The target is a peroxiredoxin from Nitrospirota.

Target sequence: MAAEMLGIMITKYEHPKHIVGIVKAARAAGRPVTIFLTDEGVRFTKDPTFLELITLDGVEISSCDHSRERVGIEEKADGISYGTQYNNAGMLQDSARVLVF

Starting nanobody (numbered sequentially, like the target): QVQLVESGGGSVQAGGSLRLSCAASGSTSGIRLSGWYRQAPGKQRELVAAIFASGLIIYADFVKGRFTISRDNAKNTVYLQMNSLKPEDTAVYYCKAIVAPDPLGTGYERYWGQGTQVTVSS

Folding the sequences together gives this model.
């Protein structure tokens, strides 16, 4: 089975269980997953259902630091990399497939 | 670099208890998540329990209150108290740590222990 990287861009804080399910299915199929949180999607950094993804091998999670500040989230979440829009967009460009939520 | 050494595994009768320990050494101040995983023969490795530096704790659904993860920061040690053990808990148990990247922005580093065998007989 091809181990194509799956990129996921999350811009809205909706449906954490569906996102977790998709990531778990991709990992079961052997696909590495990279997730970029931006805009309202950064609110997932406070969502315990979503944070389970940090415990999975082959999943990398990044968040826009500017969006975190804008929505008023004071603390950075453990296990999530924070960076600029340009850094995180580069990771998505390296993905074979990109899903946007 | 971080090294993780598990201990406390062994054989026990169903209904019994075991306490696993995971001692961390090296550059431990950057650890942001520590967790226990297990792998039974012929199965994929699965999460058992994880504890974040923030104090957030996550358990796998199958734990159902039987296991408790805890941390002693002074000893750089994470524990898994396993009660009401069942034969299906038989597996190699691994400790994992996720360590923060330095300011230059690389991804989190992940370290695994060598594993400790837990065998639960009926």
């Amino acid at each position: 089975m091809a181990a194509e990287m799956l990129g996921i861009m999350i811009t809205k804080y909706e449906h954490p269980k569906h996102i977790v399910g998709i990531v778990k299915a991709a990992r079961a199929a052997g696909r590495p997953v990279t997730i970029f949180l931006t805009d309202e999607g950064v609110r997932f950094t406070k969502d315990p259902t979503f944070l389970e993804l940090i415990t999975l091998d082959g999943v990398e999670i990044s968040s826009c630091d500017h969006s975190r500040e804008r929505v008023g989230i004071e603390e950075k979440a453990d296990g999530i990399s924070y960076g600029t829009q340009y850094n995180n967009a580069g990771m998505l460009q390296d993905s074979a497939r990109v899903l946007v939520f | 670099q971080v090294q993780l050494v598990e201990s406390g595994g062994g054989s026990v009768q169903a209904g019994g208890s075991l306490r696993l320990s995971c001692a961390a050494s090296g550059s431990t101040s950057g650890i942001r998540l520590s967790g226990w995983y297990r792998q039974a023969p012929g199965k994929q490795r699965e999460l058992v329990a994880a504890i974040f530096a923030s104090g957030l704790i996550i358990y796998a659904d199958f734990v159902k209150g039987r296991f408790t993860i805890s941390r002693d920061n002074a000893k750089n040690t994470v524990y898994l108290q396993m009660n009401s053990l069942k034969p299906e808990d038989t597996a190699v148990y691994y400790c994992k740590a996720i360590v923060a990247p330095d300011p230059l922005g690389t991804g989190y580093e992940r370290y695994w222990g060598q594993g400790t065998q837990v065998t639960v007989s009926s």

All structures and outcomes here come from computational prediction, not from an assay.

Leu33→Val, in CDR1, gives a large predicted gain and becomes the working design. Leucine only grazes target Ile54 and Thr55, and valine is similarly loose against Ile54 and Asp78. Binder Phe52 now reaches target Thr55, although some backbone hydrogen bonds disappear. The smaller side chain may let its neighbours settle, but the contacts don't explain so large an effect.

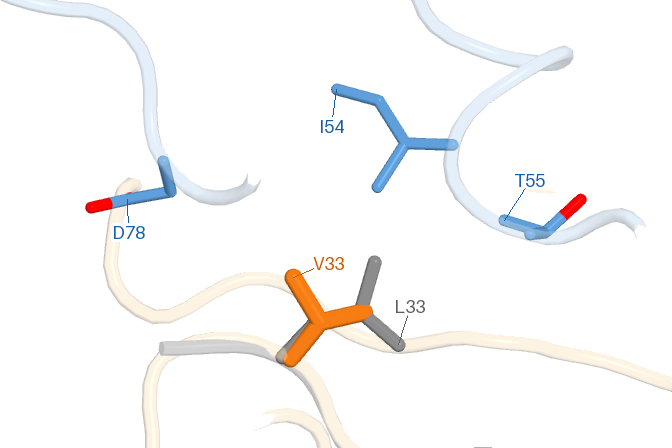
Leu33→Val beside target Ile54, Thr55 and Asp78, with the old side chain gray, the new one orange and target residues blue. Only one of the repeated predictions is pictured each time, with dashes for its possible hydrogen bonds; a bond that most other predictions lack is treated as absent in the text.

Val33→Ile with Phe52→Gln in CDR2 makes a far poorer predicted binder. Phe52 had rested on target Ile54 and Thr55, and now the nanobody cannot be placed reliably. Losing the ring is a plausible cause, though extra bulk at position 33 may contribute.

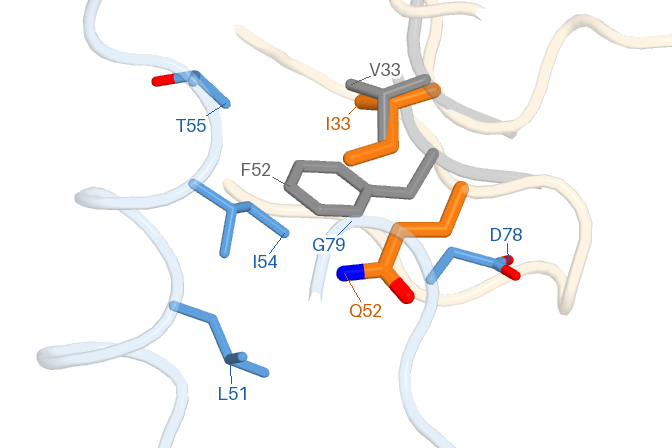
Phe52→Gln and Val33→Ile near target Ile54, Thr55 and Asp78.

With Phe52→Asp alone, predicted affinity is much lower. Again no dependable binding mode emerges. A short, charged side chain is presumably a poor substitute for an aromatic ring over target Ile54, and target Asp78 nearby could repel it.

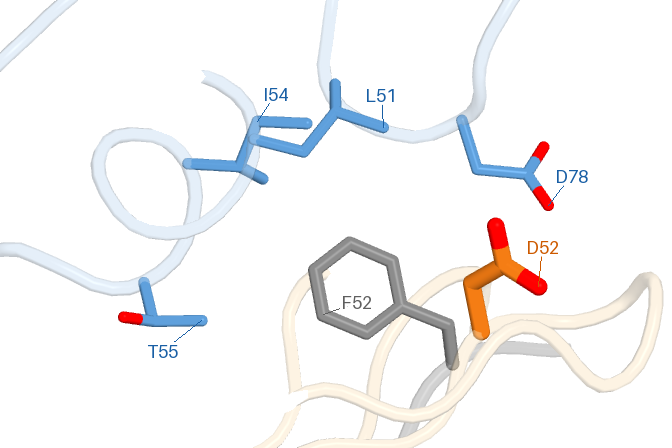
Phe52→Asp among target Leu51, Ile54, Thr55 and Asp78.

Ile58→Val, in CDR2, brings a large predicted loss. Isoleucine lies against target Glu52, whereas valine, one carbon shorter, only brushes Glu52 and Pro48. Even a glutamate offers a hydrocarbon stem for packing, and this position seems to need the length to reach it.

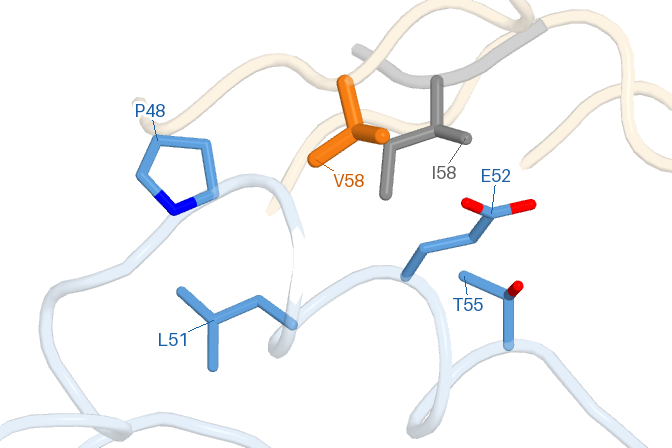
Ile58→Val with target Pro48, Leu51, Glu52 and Thr55.

Leu56→Ser, also in CDR2, lowers predicted affinity. Leucine covers target Leu51, while serine finds no lasting partner, and binder Phe52 slips off target Thr55. Hydrogen bonds to target Asp78 and Val59 return, but apparently cannot replace the hydrophobic packing.

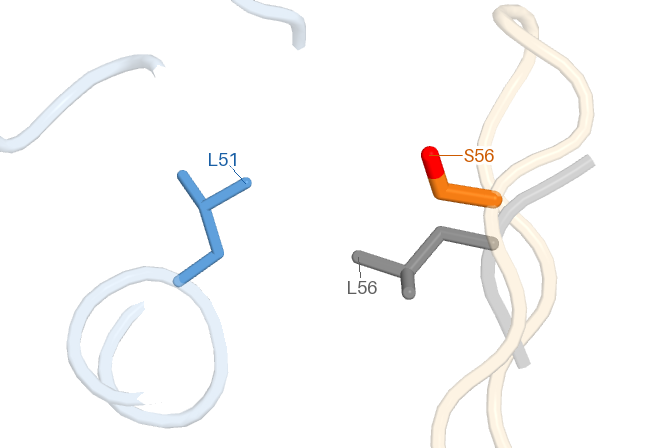
Leu56→Ser opposite target Leu51.

Pairing Ala53→Tyr with Ile58→Gln in CDR2 yields a much poorer predicted binder. Previously Ala53 sat lightly against target Asp78 and Ile58 against Glu52; the new complex is too uncertain to interpret. Tyrosine might crowd the loop, or glutamine might pack badly, and this variant cannot separate the two.

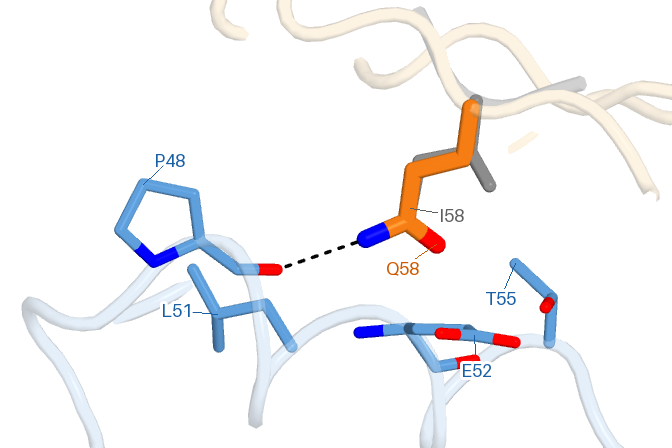
Ile58→Gln near target Pro48, Leu51, Glu52 and Thr55.

Lys96→Arg and Pro101→Ile, both in CDR3, raise predicted affinity and join the working design. Arginine keeps lysine's salt bridge to target Asp57, and position 101 has no stable contact before or after. The differences lie elsewhere: binder Val33 settles against target Asp78, and the backbones of binder Ala53 and Leu104 hydrogen-bond to target Asp78 and Lys76, respectively. The loops may be seating better, through either mutation or both.

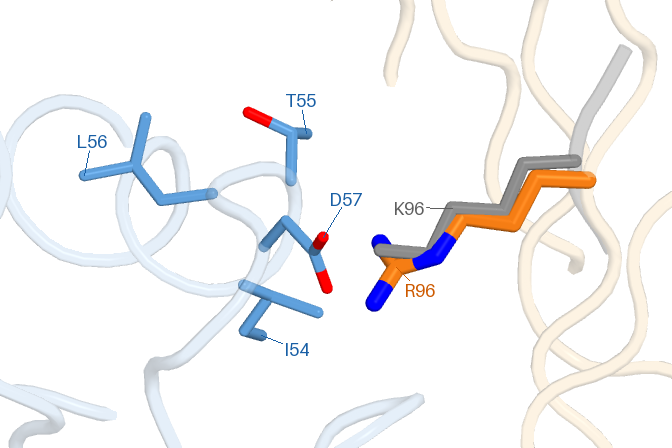
Lys96→Arg beside target Ile54, Thr55, Leu56 and Asp57.

For Leu56→Trp with Thr106→Val in CDR3, the result is a large predicted loss. Tryptophan extends the packing from target Leu51 to Pro48, and the Val106 backbone bonds to target Ser81. However, the hydrogen bonds from binder Ala53 and Leu104 vanish. A bulky ring may touch more surface while disturbing the fit around it.

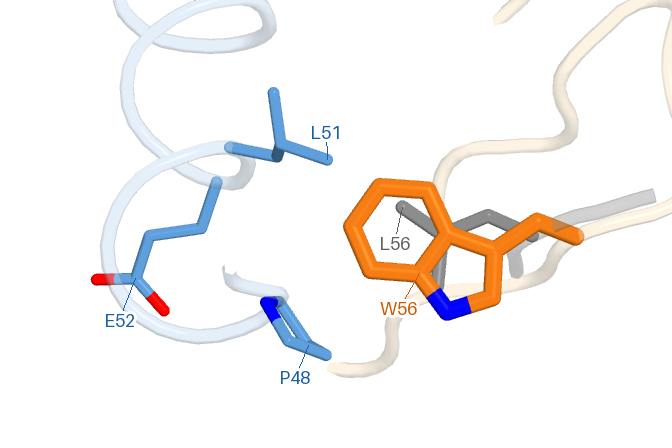
Leu56→Trp against target Pro48, Leu51 and Glu52.

Thr106→Val by itself is a poorer predicted binder. Light contact with target Ser81 and Tyr82 gives way to the same backbone bond to Ser81, while binder Ala53 again loses its bond to target Asp78. The drop is smaller than for the pair, suggesting that Trp56 carries a cost of its own.

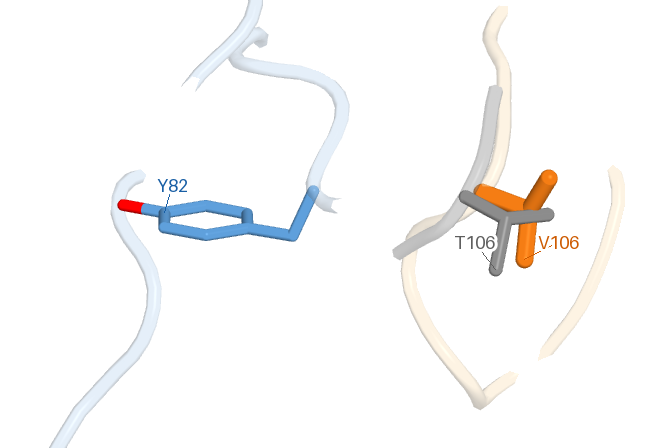
Thr106→Val next to target Tyr82.

Arg110→Pro, in CDR3, is a predicted loss. Arginine only skims target Val59 and Glu60, and proline makes no consistent contact, although other CDR3 residues gain some. The contacts alone don't account for this. Proline may strain the loop, or the positive charge near target Glu60 may matter.

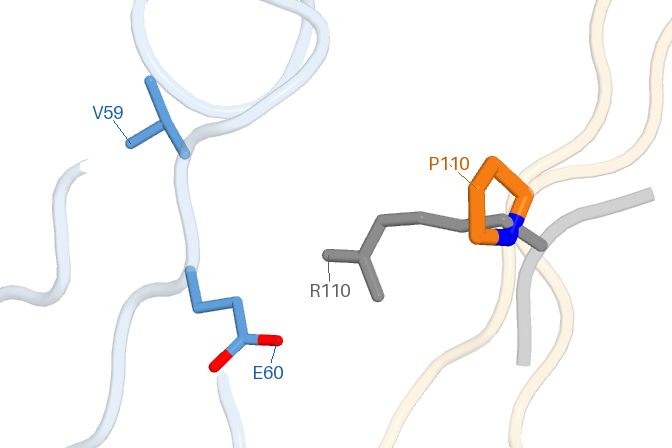
Arg110→Pro near target Val59 and Glu60.

With Gly105→Asp and Tyr108→His in CDR3, predicted affinity is higher, and both are carried forward. Position 105 keeps its backbone-to-backbone hydrogen bond with target Tyr82. Histidine gives up tyrosine's bond to the target Gly79 backbone but still lies on Gly79 and Ile80, adding packing and a hydrogen bond at Ser81. Target Asp78 loses its salt bridge to binder Arg32 but gains contacts with binder Phe52 and Ser54. The smaller polar ring may suit this loop, though neither mutation is tested alone.

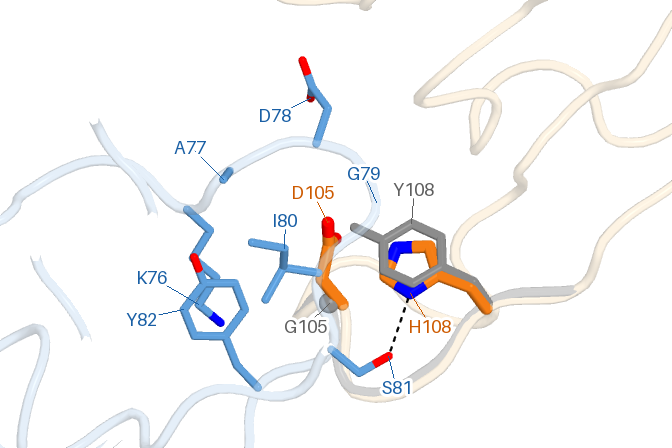
Tyr108→His and Gly105→Asp along target residues Lys76 to Tyr82.

Ile98→Val, in CDR3, sharply lowers predicted affinity. Isoleucine only grazes target Ile54 and Gly79, whereas valine sits more firmly on Ile54, and binder Arg110 forms a salt bridge with target Glu60. These contacts look favorable and leave the loss unexplained.

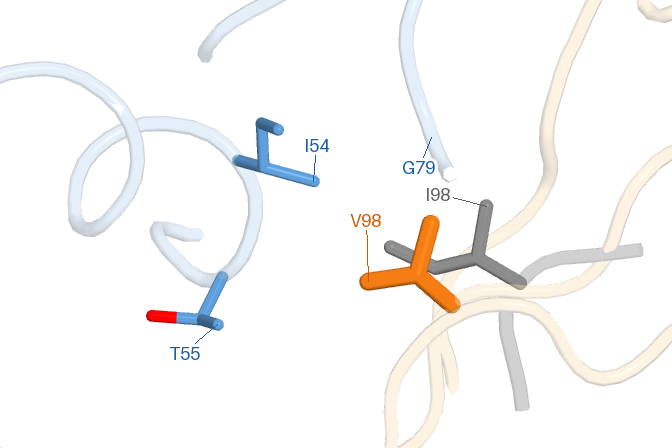
Ile98→Val with target Ile54, Thr55 and Gly79.

Ile98→Gln plus His108→Trp leaves predicted affinity about the same, so the working design stands. Glutamine hydrogen-bonds to the backbone of target Ile54. Tryptophan spreads across target Asp78 to Ser81, exchanging the Ser81 hydrogen bond for one to the Ile80 backbone, and salt bridges form elsewhere. The cost of burying polar groups may cancel these additions, or one mutation may offset the other.

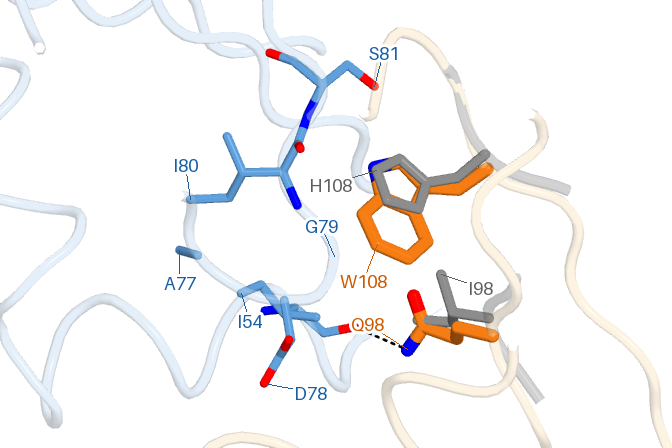
His108→Trp and Ile98→Gln near target Ile54 and Ala77 to Ser81.

Asp105→Ser is roughly neutral for predicted affinity and is not kept. The hydrogen bond to target Tyr82 persists, as expected for a link between backbones. The aspartate's charge therefore seems unnecessary.

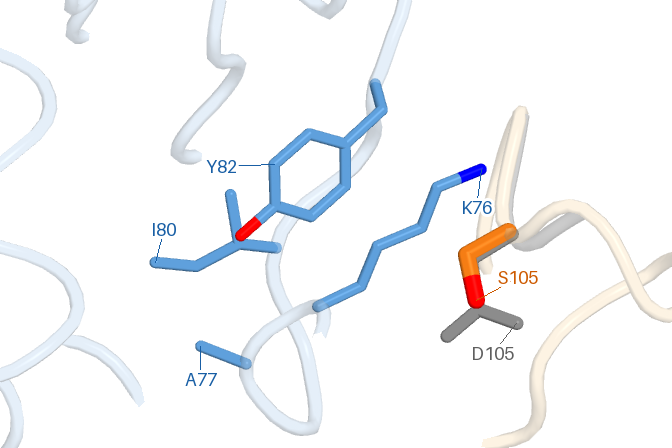
Asp105→Ser beside target Lys76, Ala77, Ile80 and Tyr82.

Phe52→Lys produces a poorer predicted binder. Phenylalanine spans target Ile54, Thr55 and Asp78, but lysine retains only Asp78, and binder Leu56 comes away from target Leu51. As with aspartate here, a charge appears unable to replace the ring's broad nonpolar face, even when it complements a nearby acid.

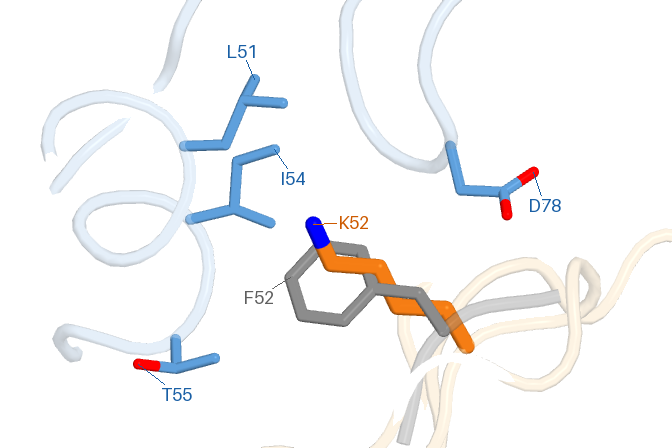
Phe52→Lys among target Leu51, Ile54, Thr55 and Asp78.

Combining Arg96→Ile and Gly107→Pro in CDR3 causes a large predicted loss. The salt bridge to target Asp57 is replaced by a glancing contact with Thr55, and proline loses glycine's light touch on target Ser81. The nanobody shifts, gaining some contacts but giving up those with target Leu51 and Lys76. The missing charge, a stiffened loop or both could be responsible.

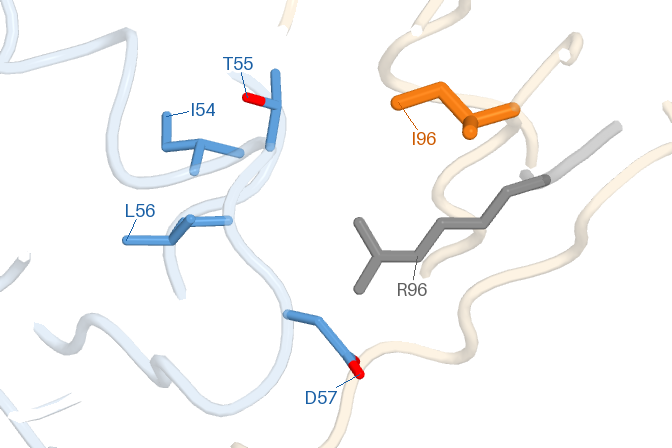
Arg96→Ile beside target Ile54, Thr55, Leu56 and Asp57.

After Ile58→Leu, predicted affinity is essentially unchanged, and isoleucine stays. Both side chains rest on target Glu52. Set beside the valine variant, this suggests that size matters more here than where the chain branches.

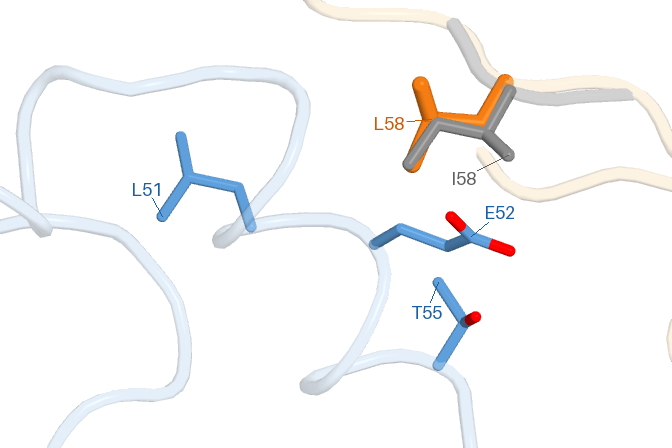
Ile58→Leu against target Leu51, Glu52 and Thr55.

The best design overall carries Leu33→Val, Lys96→Arg, Pro101→Ile, Gly105→Asp and Tyr108→His. It is a far better predicted binder than the start, with a confidently modelled interface.

Final sequence: QVQLVESGGGSVQAGGSLRLSCAASGSTSGIRVSGWYRQAPGKQRELVAAIFASGLIIYADFVKGRFTISRDNAKNTVYLQMNSLKPEDTAVYYCRAIVAIDPLDTGHERYWGQGTQVTVSS

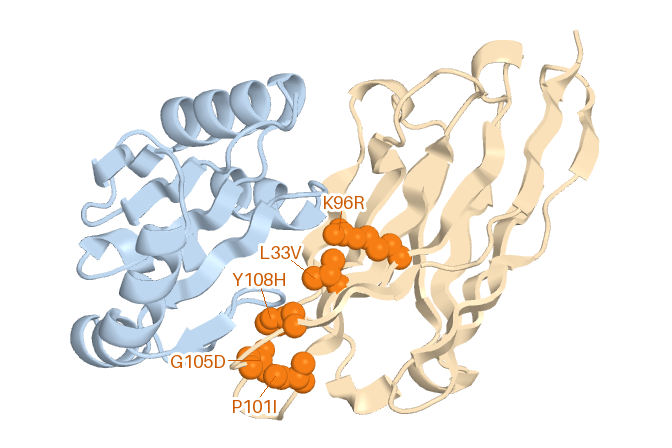
The whole final complex, with the target pale blue, the binder pale orange and side chains that differ from the start as orange spheres.

Against the target's helical patch of Leu51, Glu52, Ile54 and Thr55, the predictions favor closely sized hydrophobic side chains on the binder: phenylalanine at 52, leucine at 56, isoleucine or leucine at 58, and valine over leucine at 33. Framework Tyr37 and Leu47 support these at target Thr55. Opposite target Asp57, the favored designs keep a positive charge at 96.

Along target Lys76 to Tyr82, the modelled hydrogen bonds come largely from the binder backbone at 53, 54, 104 and 105, with aspartate or serine equally acceptable at 105. A ring at 108, histidine in the best design, covers target Gly79 to Ser81.

The predictions argue against charge at binder position 52, serine or probably tryptophan at 56, valine at 58, 98 or 106, and proline at 110. They also caution against judging a mutation by added contacts, since several variants gain them without any rise in predicted affinity.